Shaping a minibinder against an HPF/RaiA family protein

The target is an HPF/RaiA family ribosome-associated protein from an unclassified Seonamhaeicola, possibly a single domain of it: MKMIFKHEETKKSDYLRQYAIGKLQALTRRYPFAIKAAVTLKKVPKDYDKGNICGIKLSLPGPEIYASSNENNFIRAINNTVKNLGVLLEKRKLILVHK

The starting design is a 94-residue minibinder: SEIEEAKARAKALTERLLNILDEVKKEDEDSPTAHKLEKLLVKIGLISDSPDVTLEKLERIEAGMNKLIAVLEGGEDAEETMEEFEEELDEIAQ

A model of the two together, with the target as the first chain:
Amino acid sequence: MKMIFKHEETKKSDYLRQYAIGKLQALTRRYPFAIKAAVTLKKVPKDYDKGNICGIKLSLPGPEIYASSNENNFIRAINNTVKNLGVLLEKRKLILVHK
Amino acid sequence: SEIEEAKARAKALTERLLNILDEVKKEDEDSPTAHKLEKLLVKIGLISDSPDVTLEKLERIEAGMNKLIAVLEGGEDAEETMEEFEEELDEIAQ
Repeated sequence: MKMIFKHEETKKSDYLRQYAIGKLQALTRRYPFAIKAAVTLKKVPKDYDKGNICGIKLSLPGPEIYASSNENNFIRAINNTVKNLGVLLEKRKLILVHK
Repeated sequence: SEIEEAKARAKALTERLLNILDEVKKEDEDSPTAHKLEKLLVKIGLISDSPDVTLEKLERIEAGMNKLIAVLEGGEDAEETMEEFEEELDEIAQ
């Protein structure tokens, strides 16, 4: 699967990028029909409650899928976004493998 | 299986550490403790999500997480514990 990281309102972090790649690689092992992922990591300044946004758009057969999460830290944002993508991918898998 | 049980325990401990990270960030988003915890959690995730992860590696990670959680929840200074755990994680990743 090809992965693209888009710029955000925070400085790029190599270890957060690697973390997102690892989570998405684990996801594609279960759903090999995913073609490309576009990942956005964005910090909302002065959001004292949350402000760490992960958005991921997946290209796959049929309409694109994406999810986003706004959390207290980027690890939770990535985890929740990937979890939500997994739910959507499972539904798409059932549509793609029908007899 | 024994390895899937170890993965489940590591996941549960990771969630506890994420809750602690959230609390630390509420008090000071840029604290050194918050930055170190985030780095440790990333390293743990990279090792644990690897298809090559072994039971021995997962058990070493679990032991380190249990020790760190005990120190953090006890309100003790965790700096040395976090540094030791980072060194252990780096060895595991080799």

The site on the target is mostly helical. One stretch includes Y15, Q18, Y19, K23 and R29, and another includes I75 and R76. Beside them lie K12, N72 and N73 in loops, and K43 and N52 in strands. The binder faces this surface with its first two helices and nearby loops.

Every structure and binding effect here is computed, not measured. Each mutant is made from the best design so far, called the incumbent, and compared with it. Mutations always refer to the binder.

Does E38F, in helix 2, weaken predicted binding to the target?

Result: Yes, by a large margin, and the starting design stays. The glutamate rests against the target's I75, while the mutant cannot be placed on the target with confidence. A ring might seem a good partner for isoleucine, but this position may need the glutamate's charge or slimmer shape.

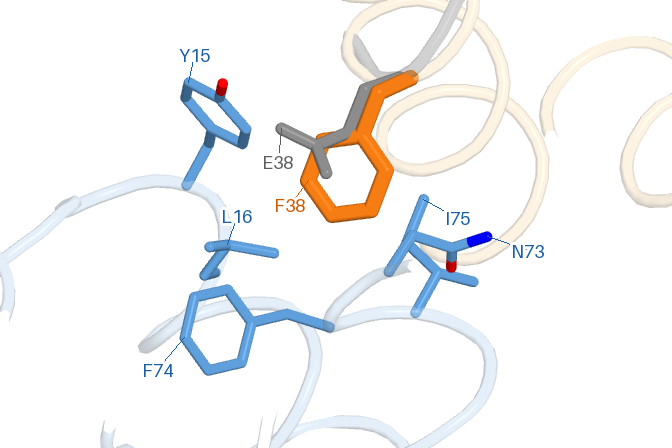
E38F laid onto the incumbent's pose, with the old side chain gray, the new one orange, and the target's Y15, L16, N73, F74 and I75 blue. Throughout, dashed lines are the polar contacts of just the one model drawn; the description keeps to bonds found in a majority of the models.

What is the net effect on binding when the incumbent takes L18F, in helix 1?

Result: A predicted net loss, so the mutation is dropped. The leucine nestles against the target's I75 and R76, and with phenylalanine the binding geometry becomes uncertain. Both side chains are hydrophobic, which suggests that size and shape matter here.

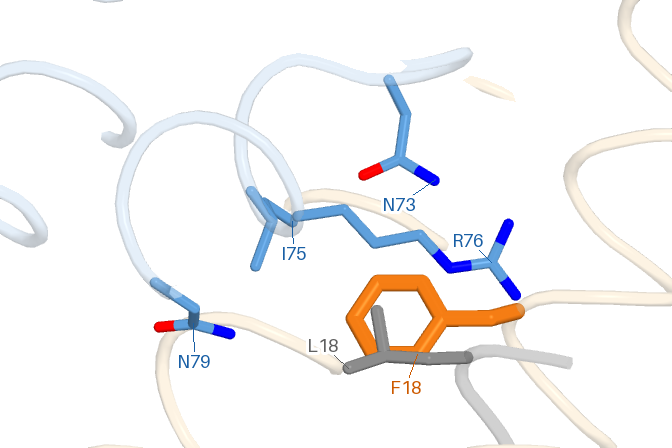
L18F beside the target's N73, I75, R76 and N79.

Suppose someone swaps in D22Y, in helix 1. Is that an upgrade for binding?

Result: No, a predicted downgrade, and it is not kept. The aspartate touches the target's N72, hydrogen-bonds to N73 and forms a salt bridge with R76. The mutant has no dependable binding arrangement, plausibly because a long, neutral tyrosine cannot stand in for a compact carboxylate.

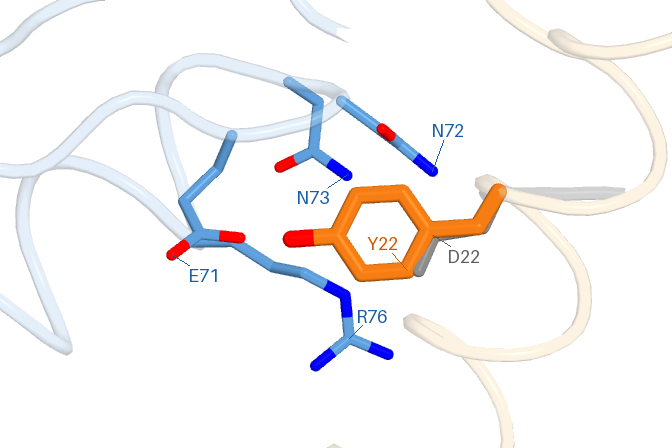
D22Y laid onto the incumbent's pose, near the target's E71, N72, N73 and R76.

Does E15D, in helix 1, make this a weaker binder?

Result: No, it is predicted to be stronger and becomes the incumbent. The glutamate forms a salt bridge with the target's R76, which the shorter aspartate only grazes. Elsewhere, the binder's E38 gains contact with the target's Y15. The binder may settle a little differently, but the contacts do not clearly explain the gain.

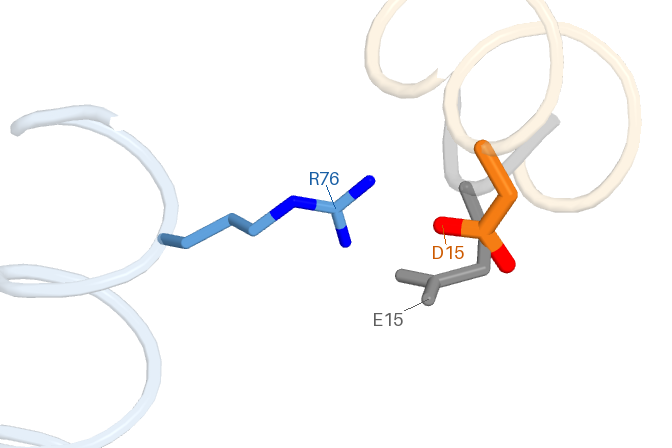
E15D beside the target's R76.

How does binding change overall with V42W, in helix 2?

Result: A large net loss is predicted, and valine stays. It fits among the target's Y15, Y19 and I75, whereas the tryptophan mutant finds no reliable placement. The space is probably too tight for a double ring.

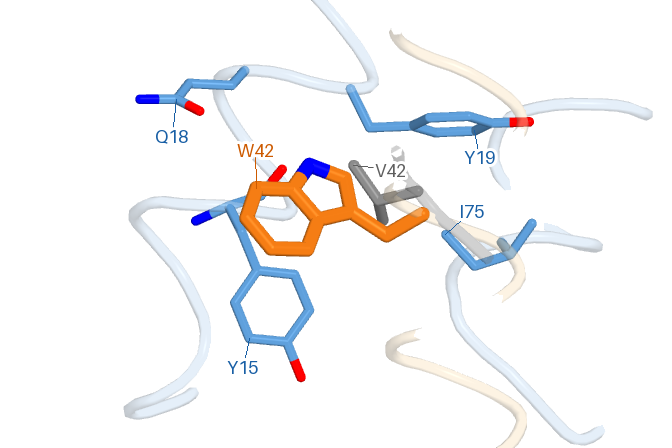
V42W among the target's Y15, Q18, Y19 and I75.

Suppose V42A goes in together with P51I, in the loop after helix 2. Is that an upgrade?

Result: No, the computed outcome is a downgrade, and neither is kept. Alanine retains the target's Y19 but loses Y15 and I75, and isoleucine gives up the proline's contact with R29. The binder's L41 also leaves I75. New hydrogen bonds, from the binder's K25 and H35 to the target's N52 and Y15 respectively, apparently fail to compensate, as does closer contact between the binder's E29 and the target's K43. Thinner packing is a plausible cause, though neither mutation can be singled out.

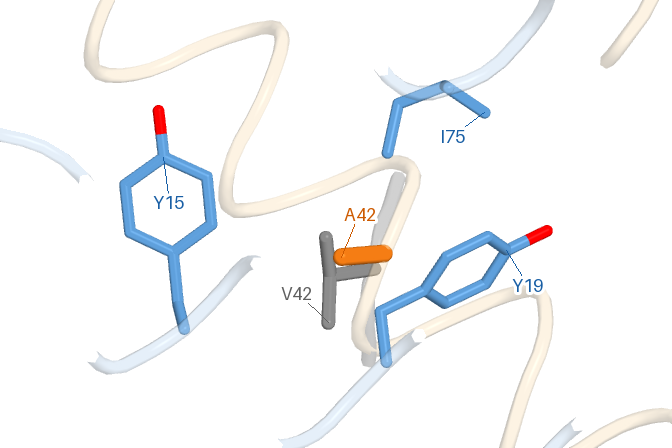
V42A beside the target's Y15, Y19 and I75.

Does P51F, in that same loop, weaken binding?

Result: No, predicted binding is stronger, and the mutation joins E15D in the incumbent. Like proline, phenylalanine lies against the target's R29, and the binder's D49 gains close contact with the target's K23. A flat aromatic face can pair well with arginine, which may be what proline and isoleucine lack.

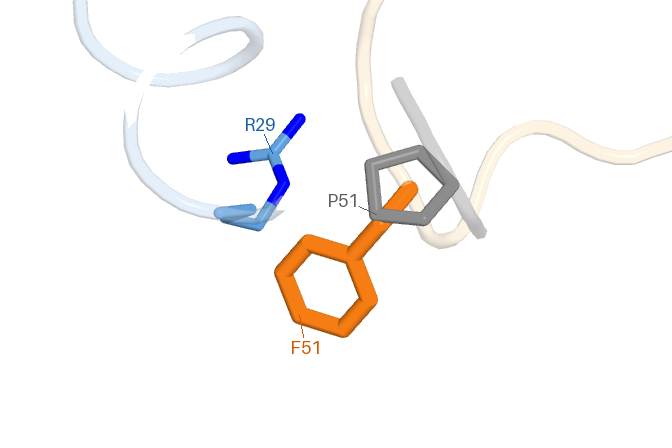
P51F beside the target's R29.

What is the net effect of D30Q, in the loop between helices 1 and 2?

Result: Essentially none is predicted, so the incumbent stands. Neither side chain has a lasting contact with the target, which probably explains the indifference. The binder's K39 comes to touch the target's Y15, with no evident benefit.

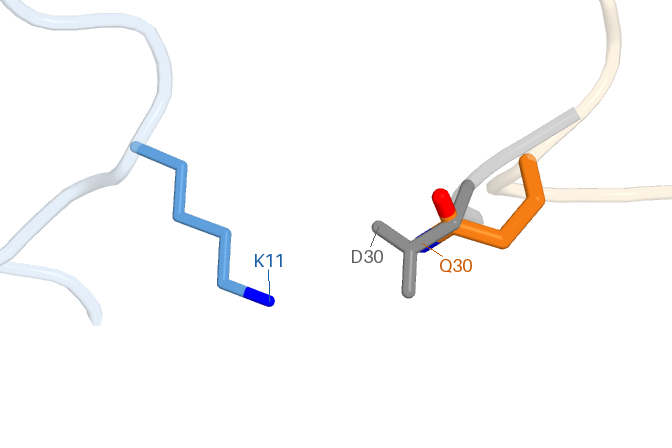
D30Q with the target's K11.

Would swapping in E38Q, in helix 2, be an upgrade?

Result: No, it is modelled as a downgrade and set aside. In the current incumbent, E38 forms a salt bridge with the target's K12 and both touches and hydrogen-bonds to Y15. Glutamine keeps the Y15 interactions and reaches I75, but loses the salt bridge. Since the two side chains are nearly the same shape, the negative charge looks important, which also fits the E38F result.

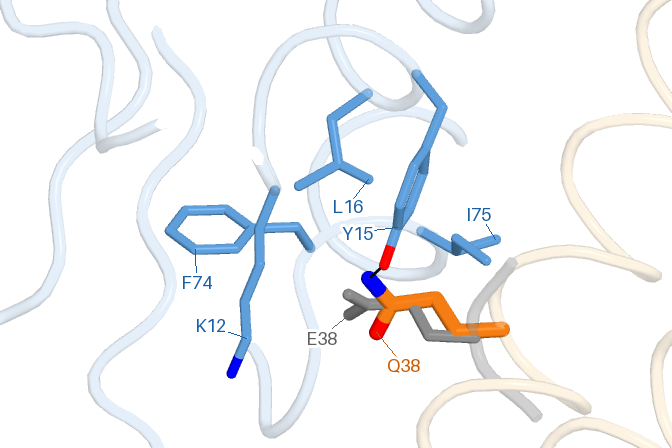
E38Q near the target's K12, Y15, L16, F74 and I75.

Does T14W, in helix 1, make for a weaker binder?

Result: No, a stronger one in the prediction, and it is carried forward. Threonine has no consistent target contact, while tryptophan reaches I75. The binder's K39 and L46 also gain contact with the target's Y15 and Y19 respectively, although D49 sits less snugly against the target's K23. The large ring probably helps by covering hydrophobic surface from a previously unused position.

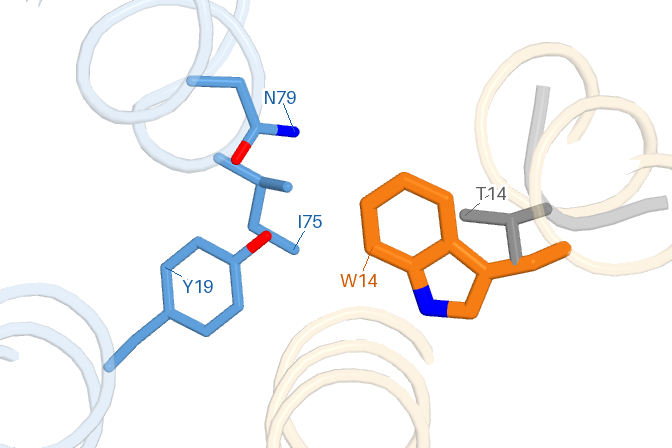
T14W near the target's Y19, I75 and N79.

What does N66E, in helix 3, do to binding on balance?

Result: It has no real computed effect and is not adopted. Neither asparagine nor glutamate engages the target from here, so the added charge seems too remote to matter.

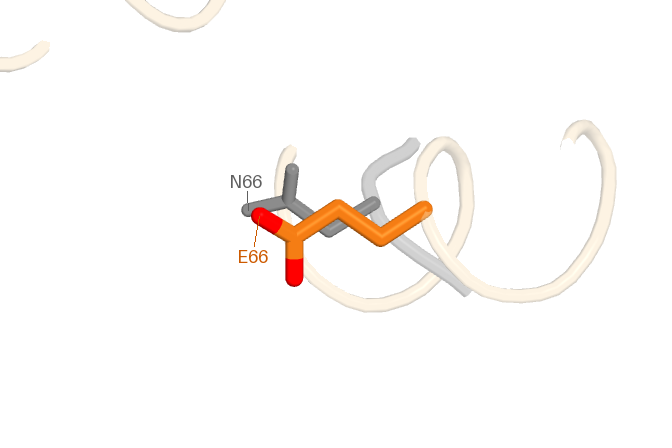
N66E, with no target residue close enough to be drawn.

Suppose someone combines L21F, in helix 1, with D49E, in helix 2. Is that an upgrade?

Result: Yes, a predicted upgrade, and both enter the incumbent. Phenylalanine keeps the leucine's contact with the target's N73, and glutamate keeps the aspartate's salt bridge with K23. The binder's K25 gains a hydrogen bond to the backbone of the target's N72 but approaches the like-charged K43, while the binder's H35 loses its hydrogen bond and packing with the target's Y15. A broader ring or a longer acid might fit better, but the contacts are mixed and the credit cannot be divided.

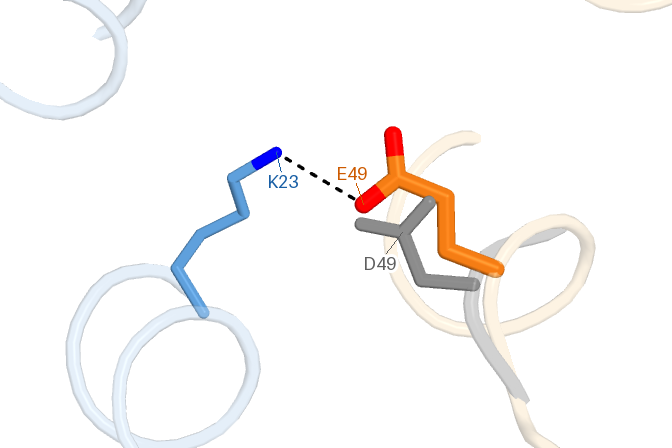
D49E beside the target's K23.

Does L41I, in helix 2, weaken binding?

Result: No, predicted binding is about the same, and leucine stays. Both isomers lean on the target's I75, so either hydrophobic shape seems to serve. An added contact between the binder's W14 and the target's Y19 makes no clear difference.

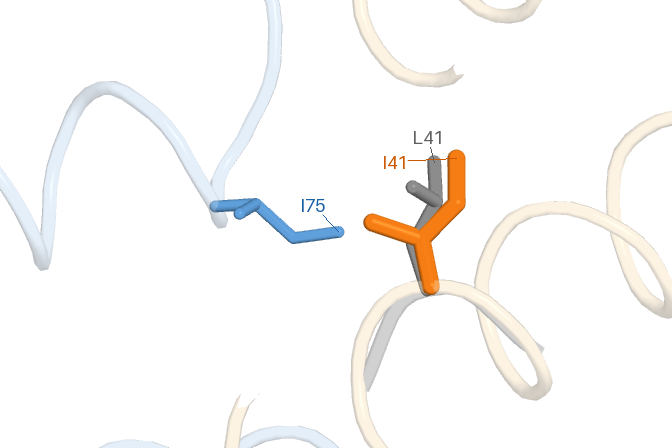
L41I beside the target's I75.

What is the net effect when the incumbent takes D22E, in helix 1?

Result: A net loss in predicted binding, so aspartate remains. It hydrogen-bonds to the target's N72 and N73 and forms a salt bridge with R76. Glutamate keeps the N73 bond, but merely touches N72 and loses the bridge. Together with D22Y, this suggests that the position needs a carboxylate held at just the right distance.

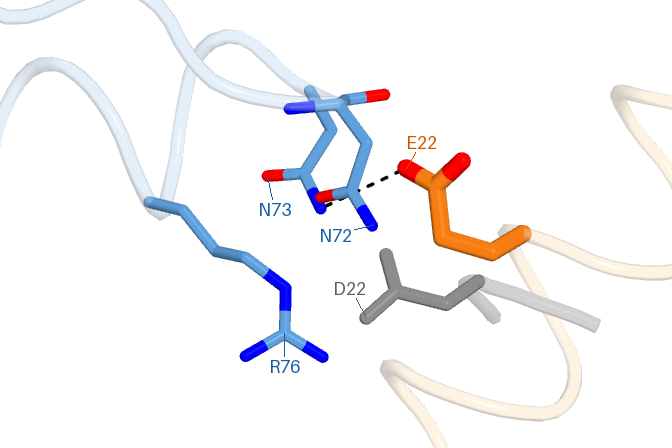
D22E beside the target's N72, N73 and R76.

Suppose someone tries E38R, in helix 2. Does that count as an upgrade?

Result: No, it is a large predicted downgrade and is discarded. The glutamate lies against the target's K12 and Y15, with a salt bridge to the first and a hydrogen bond to the second. With arginine, the modelled complex is unreliable. A positive charge would likely repel K12, in keeping with the losses from the other replacements that remove this acid.

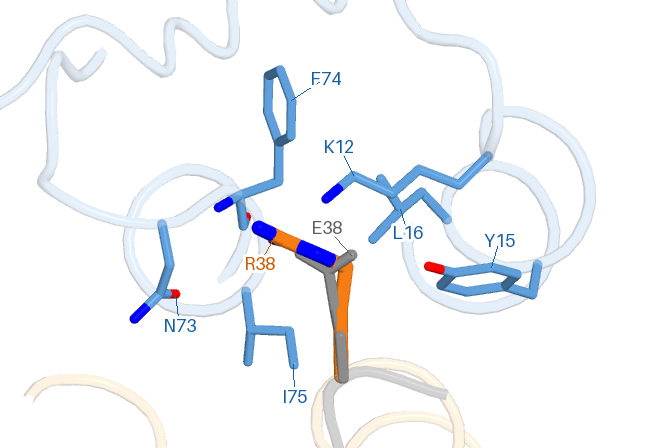
E38R laid onto the incumbent's pose, near the target's K12, Y15, L16, N73, F74 and I75.

Do L18R and K25A, both in helix 1, together make a weaker binder?

Result: Yes, far weaker by prediction, and both are dropped. L18 sits against the target's I75 and R76, while K25 hydrogen-bonds to the target's N72 backbone and lies near K43. The mutant cannot be positioned with any certainty. Arginine would bring bulk and a positive charge next to R76, and alanine cannot make the lysine's hydrogen bond, so either or both may be responsible.

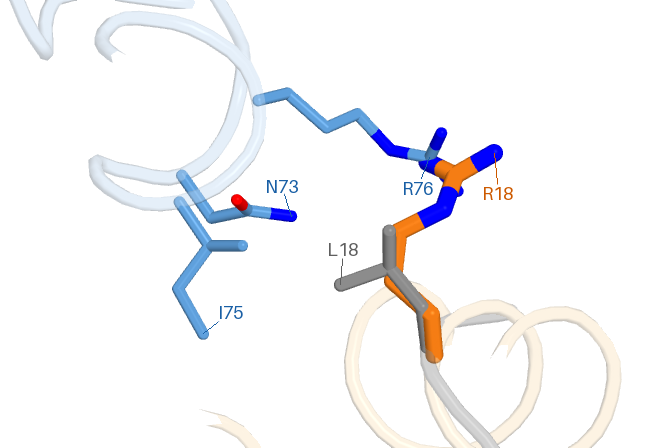
L18R laid onto the incumbent's pose, near the target's N73, I75 and R76.

How does binding fare overall with N19S, in helix 1?

Result: No net effect is predicted, and the incumbent holds. Asparagine hydrogen-bonds to the target's R76, which serine hardly reaches, and the binder's H35 loses touch with the target's K12. The hydrogen bond appears dispensable, perhaps because the binder's D22 already engages R76.

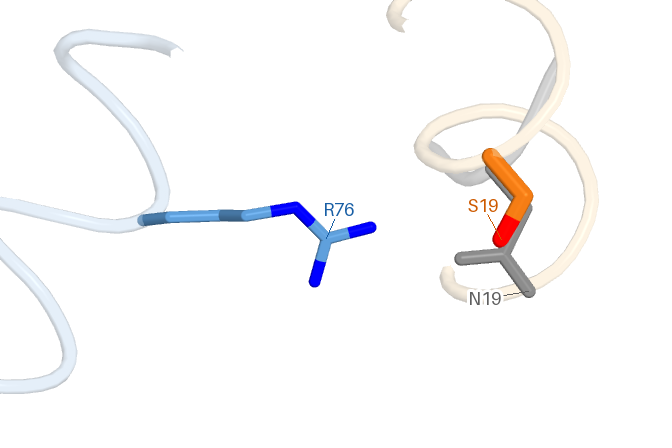
N19S beside the target's R76.

Would E29K, in the loop after helix 1, be an upgrade?

Result: No, the prediction is more of a wash, and it is not kept. Glutamate forms a salt bridge with the target's K43, whereas lysine finds no regular partner. Meanwhile the binder's K25 no longer sits near K43, and its L46 gains contact with the target's G22. These shifts may offset the loss, or this loop salt bridge may simply be worth little.

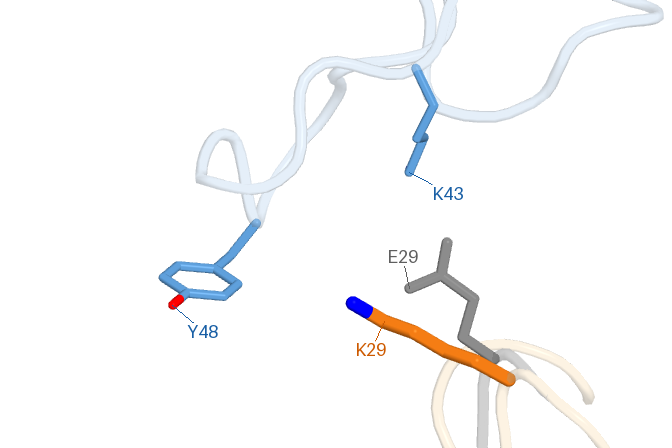
E29K near the target's K43 and Y48.

The best design overall carries T14W, E15D, L21F, D49E and P51F. It is predicted to bind far better than the start, with a confidently modelled interface: SEIEEAKARAKALWDRLLNIFDEVKKEDEDSPTAHKLEKLLVKIGLISESFDVTLEKLERIEAGMNKLIAVLEGGEDAEETMEEFEEELDEIAQ

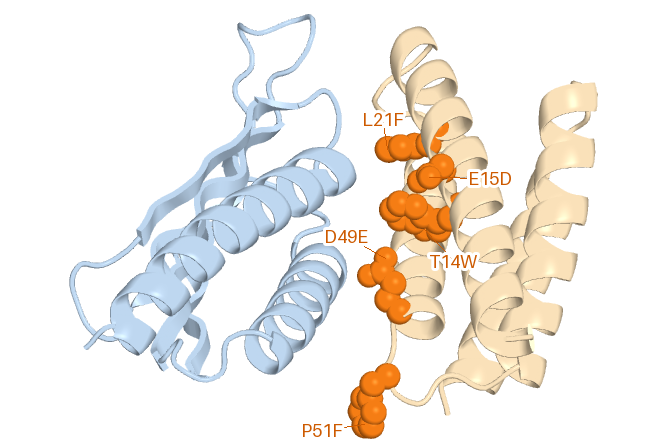
The final complex, with the target pale blue, the binder pale orange and the side chains that differ from the start as orange spheres.

What does this target want from a binder?

The predictions favor a closely fitted hydrophobic core around the target's I75, Y15 and Y19. On the binder, that means leucine at 18, valine at 42 and either leucine or isoleucine at 41, with L46 against the target's Q18 and Y19. Aromatic rings are favored where there seems to be room: tryptophan at 14 on the target's I75, and phenylalanine at 51 on R29.

Around that core, the predictions favor well-placed acids. The binder's D22 needs its short reach to meet the target's N72, N73 and R76, and E38 needs its negative charge beside the target's K12 and Y15. Aspartate is preferred to glutamate at 15, for unclear reasons. F21 against the target's N73 and E49 against K23 are supported only as a pair.

The changes to avoid, by these predictions, are bulky rings at 18 or 42, a longer side chain at 22, and a neutral or positive one at 38. The combinations V42A with P51I and L18R with K25A are also disfavored. Positions 19, 29, 30 and 66 tolerate the substitutions tried, so a salt bridge or hydrogen bond in a model does not by itself show that a residue is needed.